# Side-chain replacements in a minibinder against a TIGR04076 family protein

Target, a TIGR04076 family protein: MPSYRVKVTVQKKVDPAYIFDGKVPDQPGKTHPYPVCPIDEKSVWIVEKDGKMPAGFCSWAWRDLYKDLAVLRFGGGFEDWVKPPYMYTSCSDGIRPVSFKLEVLRD

Starting binder: GPHERAVRRLQRLVESGAPIDEIEATANRIAEDTKDKYYGNAFKAMNKALVHDVENGNRDNVALVFDQLFFLVRLID

None of these binders was made or tested, so all structures and outcomes are predictions.

## Design 1: Tyr39→Ile

The binder's loop residue Tyr39 rested against the target's Phe78. The predicted verdict on Tyr39→Ile was much worse binding than the starting design, which remained the current lead.

The variant could not be placed reliably on the target. Isoleucine branches close to the backbone and may have suited this loop less well than a flat ring.

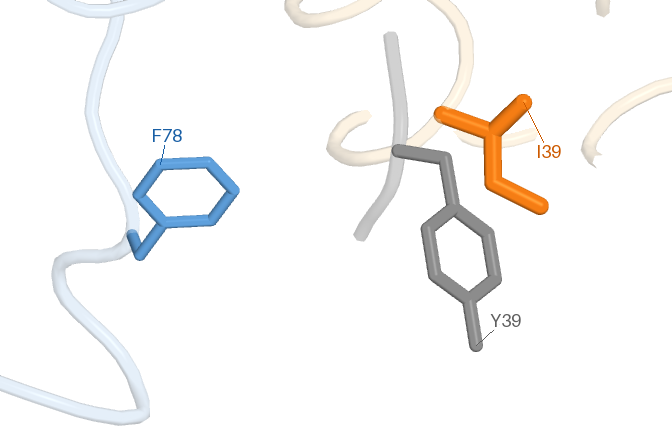
Tyr39→Ile beside target Phe78, with the old side chain gray, the new one orange and the target blue. Here and below, any dashes link polar atoms that lie close in one sampled model; the text goes by what most predictions agree on, which may be fewer bonds.

## Design 2: Ala45→Leu and Ala49→Gly

On binder helix 3, Ala45 touched the target's Val71 and Phe74, and Ala49 touched its Ala70 and Phe74. Of the current lead and this variant, the lead was predicted to bind far better.

No dependable complex emerged. Leucine may have crowded a tight space, or glycine may have loosened the helix, but their effects could not be separated.

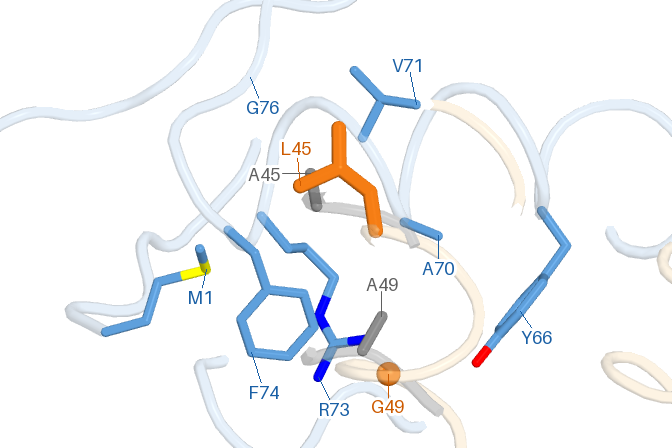
Ala45→Leu and Ala49→Gly with target residues including Ala70, Val71 and Phe74.

## Design 3: Asn56→Gly and Val65→Ile

Asn56 on binder helix 3 grazed the target's Lys52, while Val65 on helix 4 leaned against target Tyr66. The prediction placed the variant about level with the current lead, and neither replacement was kept.

Ile65 reached target Ala70 as well as Tyr66, Gly56 made no lasting contact, and binder His52 lost its hydrogen bond to the target's Lys49 backbone. Small gains and losses may have cancelled.

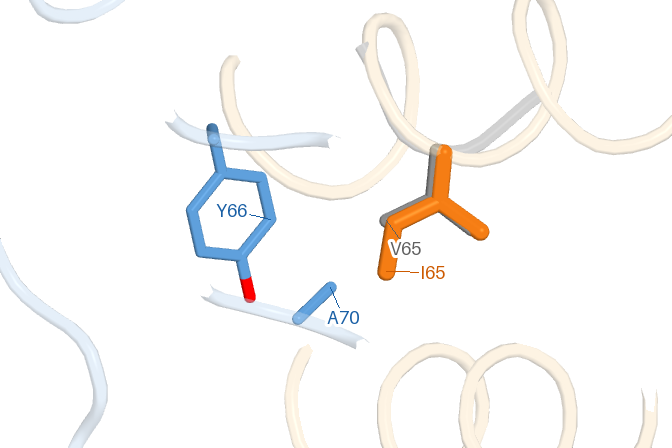
Val65→Ile with target Tyr66 and Ala70.

## Design 4: Asp53→Ala and Gln68→Leu

Asp53 on binder helix 3 hydrogen-bonded to the target's Tyr66 and formed a salt bridge with its Arg73. Gln68 on helix 4 lay against target Lys67. With both replaced, the binder was expected to grip far more loosely than the current lead.

Its position on the target became uncertain. Alanine can make neither of aspartate's polar interactions, a plausible cause, although Gln68→Leu may have contributed.

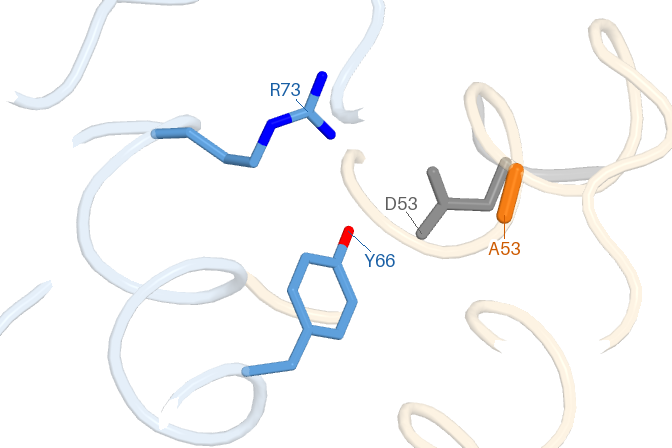
Asp53→Ala, laid onto the earlier design's pose, with target Tyr66 and Arg73.

## Design 5: Met46→Leu

Met46 on binder helix 3 touched the target's Val71. The computed binding outlook for Met46→Leu was positive, and this design became the current lead.

Leu46 touched the same valine, so the contacts did not explain the gain. Being less flexible than methionine, leucine may have paid less to settle into place.

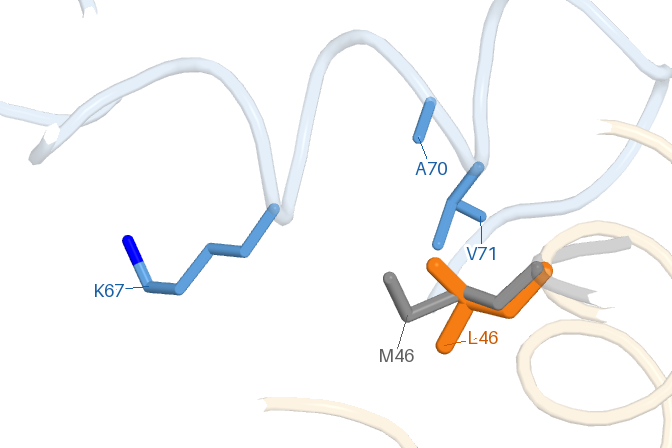
Met46→Leu with target Lys67, Ala70 and Val71.

## Design 6: Asn61→Leu

Asn61 on binder helix 4 hydrogen-bonded to the target's Trp62 and Gly51 backbone, and rested on its Tyr66. Relative to the current lead, the replacement was predicted to destabilize binding greatly.

Leu61 touched target Trp62 and Tyr66, but its side chain could form no hydrogen bonds. Binder Asn58 also lost both of its bonds to the target, and His52 lost one, suggesting that Asn61 supported a wider polar network.

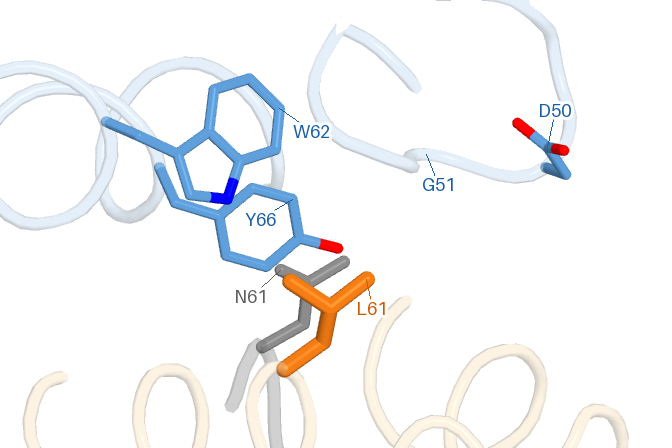
Asn61→Leu with target Asp50, Gly51, Trp62 and Tyr66.

## Design 7: His52→Glu

His52 on binder helix 3 hydrogen-bonded to the target's Arg73 and Lys49 backbone, and touched its Asp50 and Phe74. The modelled verdict on His52→Glu was weaker binding than the current lead.

Glu52 formed a salt bridge with target Arg73 and stayed against Phe74, but left Lys49 and Asp50. Binder Asn56 gained a hydrogen bond to the target's Asp50 backbone. Placing a negative charge near that aspartate may have cost more than these new contacts returned.

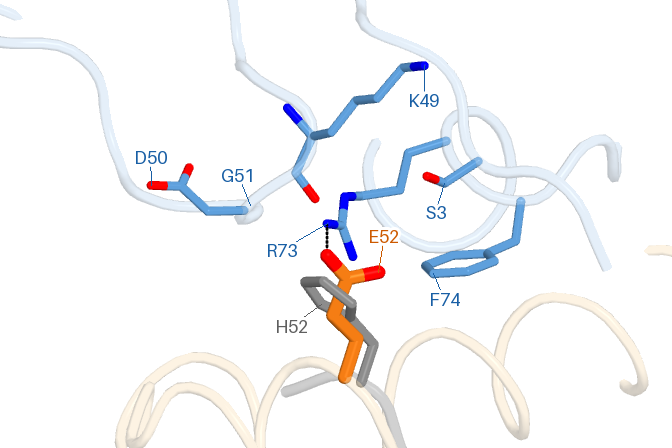
His52→Glu with target residues including Lys49, Asp50, Arg73 and Phe74.

## Design 8: Asn41→Trp and Gln68→Arg

Asn41 on binder helix 3 hydrogen-bonded to the target's Gly77 backbone, and binder Gln68 touched target Lys67. Between this variant and the current lead, the better predicted binder was the lead.

Trp41 spread over target Gly75, Gly76, Gly77 and Glu79, hydrogen-bonding to the Gly75 backbone, while binder Tyr39 left target Phe78. Arg68 still touched target Lys67. The bulky ring or the neighbouring positive charges could have been responsible.

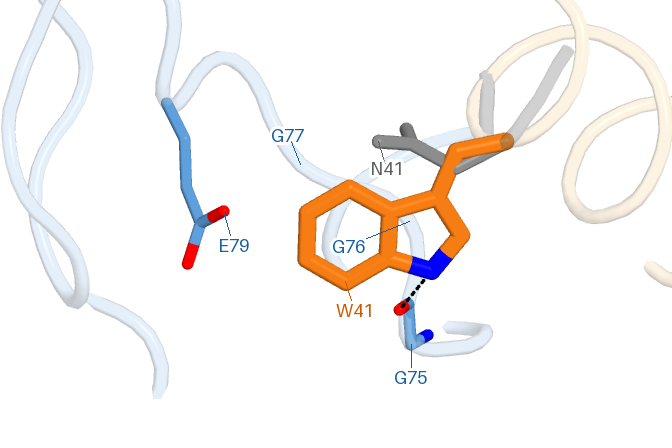
Asn41→Trp with target Gly75, Gly76, Gly77 and Glu79.

## Design 9: Asp60→Glu

Asp60 on binder helix 4 had no consistent target partner. Asp60→Glu ranked about level with the current lead in predicted binding and was not kept.

The longer acid only brushed target Trp62, suggesting a peripheral position. Binder Tyr39 again lost its contact with target Phe78, here without an evident penalty.

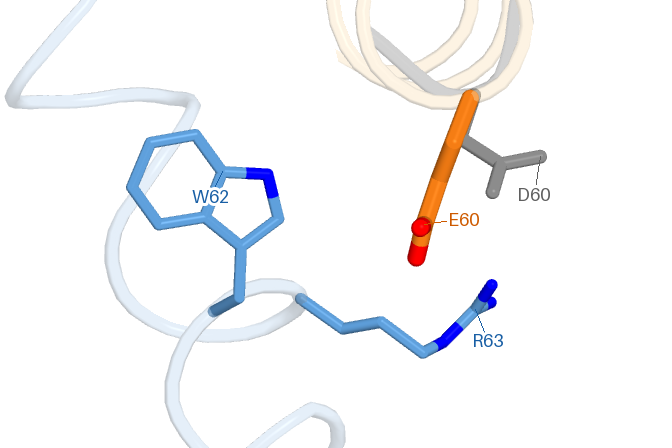
Asp60→Glu with target Trp62 and Arg63.

## Design 10: Ala45→Gly and Leu64→Ala

Binder Ala45 sat against the target's Val71 and Phe74, and Leu64 on helix 4 covered target Arg63 and Tyr66. Once both were shortened, the modelled grip was far looser than the current lead's.

No trustworthy arrangement of the two proteins was found. Both replacements removed nonpolar surface, and glycine favors helices poorly, so either could have mattered.

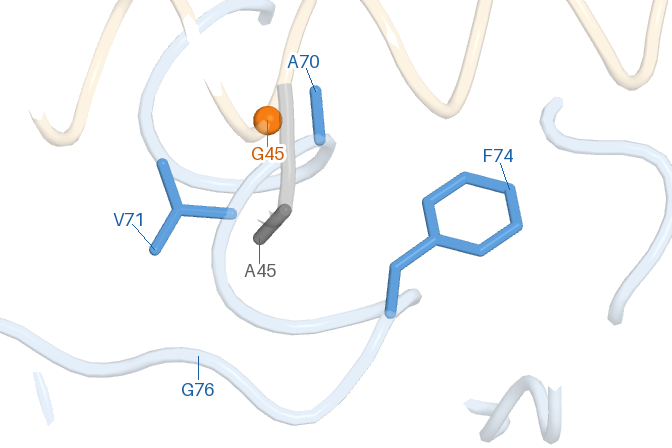
Ala45→Gly with target Ala70, Val71, Phe74 and Gly76.

## Design 11: His52→Asp and Asn61→Met

Between them, binder His52 and Asn61 hydrogen-bonded to the target's Lys49, Gly51, Trp62 and Arg73. Against the current lead, the predicted outlook for replacing both was strongly negative.

Asp52 touched target Phe74 and formed a salt bridge with Arg73, while binder Asp53 lost its own bridge to that arginine. Met61 touched only target Tyr66, and binder Asn58 lost both hydrogen bonds. As with Asn61→Leu, damage to the polar network was a likely cause.

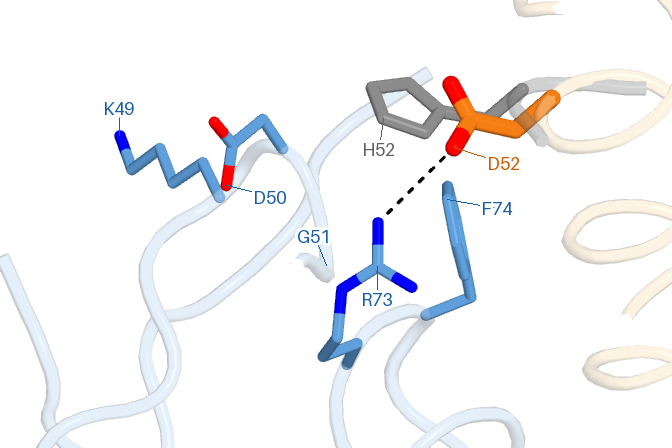
His52→Asp with target Lys49, Asp50, Gly51, Arg73 and Phe74.

## Design 12: Ala45→Val

Binder Ala45, which met the target's Val71 and Phe74, was here replaced alone. Valine was computed to be severely destabilizing for binding compared with the current lead.

The variant had no reliable bound position. Valine's branched side chain may have been too wide or unsettled the helix. Together with the leucine and glycine designs, this suggested a preference for a small, helix-forming residue.

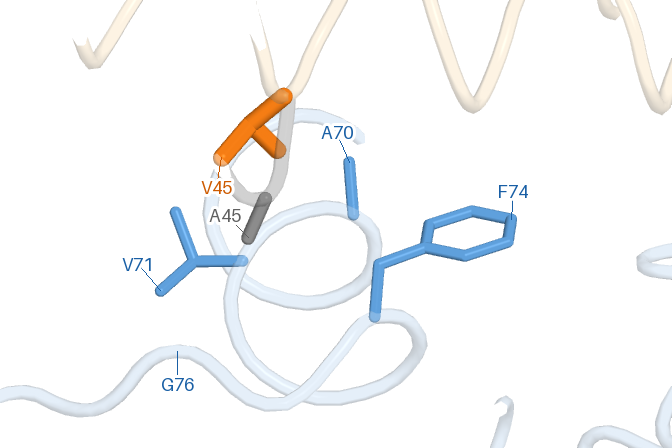
Ala45→Val with target Ala70, Val71, Phe74 and Gly76.

## Design 13: Ala42→Arg

Ala42 on binder helix 3 touched the target's Val71 and Phe78. The predicted verdict on Ala42→Arg was improved binding, and Arg42 joined Leu46 in the current lead.

Arginine kept both contacts and added a salt bridge with target Asp80, although binder Tyr39 left target Phe78. Its hydrocarbon stem and charged tip probably suited a nonpolar patch with an acidic rim.

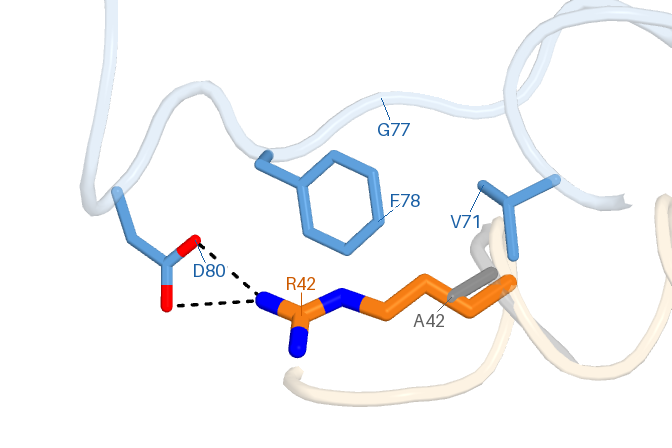
Ala42→Arg with target Val71, Gly77, Phe78 and Asp80.

## Design 14: Asn58→Leu and Leu72→Tyr

The binder's loop residue Asn58 hydrogen-bonded to the target's Lys52 and Asp50 backbone, while Leu72 on helix 4 had no regular target contact. Of the variant and the current lead, the variant was predicted to bind better, and both replacements were carried forward.

Leu58 lay against target Lys52, and Tyr72 skimmed target Phe78. Binder Arg42 gained a hydrogen bond to the target's Gly77 backbone, Asn61 gained one to target Tyr66, and Leu46 reached target Ala70. Binder His52 lost both hydrogen bonds. The interface may have settled into a better fit, but neither replacement could be credited alone.

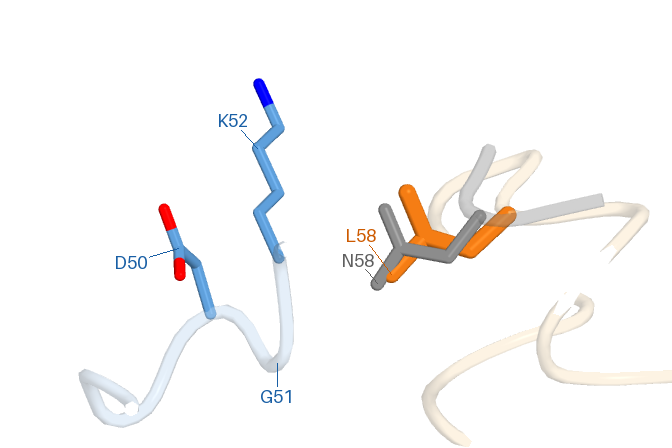
Asn58→Leu with target Asp50, Gly51 and Lys52.

## Design 15: Lys37→Leu and Phe43→Ile

Neither Lys37, in a binder loop, nor Phe43, on helix 3, touched the target consistently. The prediction placed this variant above the current lead, which it succeeded.

The new side chains made no lasting target contact either, but binder Tyr38 gained a hydrogen bond to target Asp80. The benefit was probably indirect, perhaps through the binder's own packing.

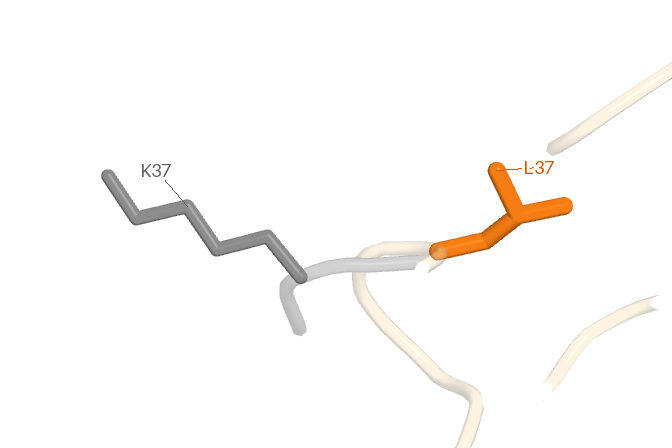
Lys37→Leu, with the old binder laid onto the new pose and no target residue near enough to draw.

## Design 16: Ala49→Phe

Binder Ala49 nestled against the target's Ala70 and Phe74. With phenylalanine there, the binder was expected to hold the target far more loosely than the current lead did.

No convincing complex was obtained. The ring probably could not fit where helix 3 approached the target so closely.

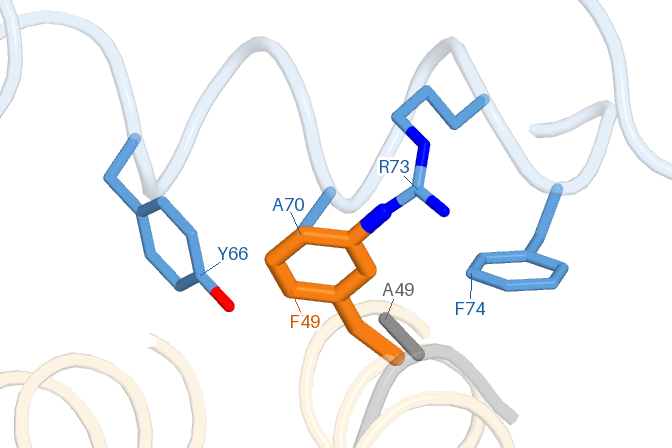
Ala49→Phe with target Tyr66, Ala70, Arg73 and Phe74.

## What this target wants from a binder

Design 15 was the best overall, with far better predicted binding than the start and a confidently modelled interface. It carried Lys37→Leu, Ala42→Arg, Phe43→Ile, Met46→Leu, Asn58→Leu and Leu72→Tyr.

Its sequence: GPHERAVRRLQRLVESGAPIDEIEATANRIAEDTKDLYYGNRIKALNKALVHDVENGLRDNVALVFDQLFFYVRLID

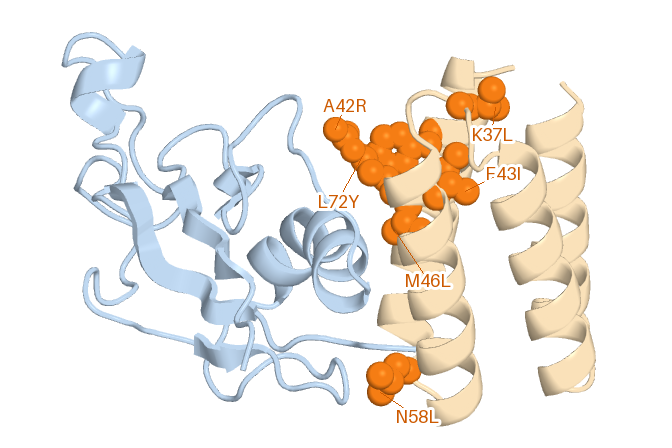
The final complex, with the target pale blue, the binder pale orange and side chains that differ from the start as orange spheres.

The predictions favored a close nonpolar fit between binder helix 3 and the target's Ala70, Val71 and Phe74, with alanine at binder positions 45 and 49 and leucine at 46. At 42 they favored arginine, which in the final complex touched target Val71 and Phe78 and hydrogen-bonded to the Gly77 backbone, without its earlier salt bridge. Binder Leu64, Val65 and Gln68 covered the target's Arg63, Tyr66 and Lys67.

Around this core, the predictions favored keeping binder Tyr39, His52 and the hydrogen-bonding Asn61, although Tyr39's own target contact appeared dispensable. Binder Asp53, paired with target Tyr66 and Arg73, also seemed worth keeping, though it was never replaced alone. The changes to avoid, by these predictions, were extra bulk at binder positions 45 and 49 (and possibly glycine), acids at 52, nonpolar side chains at 61 and isoleucine at 39.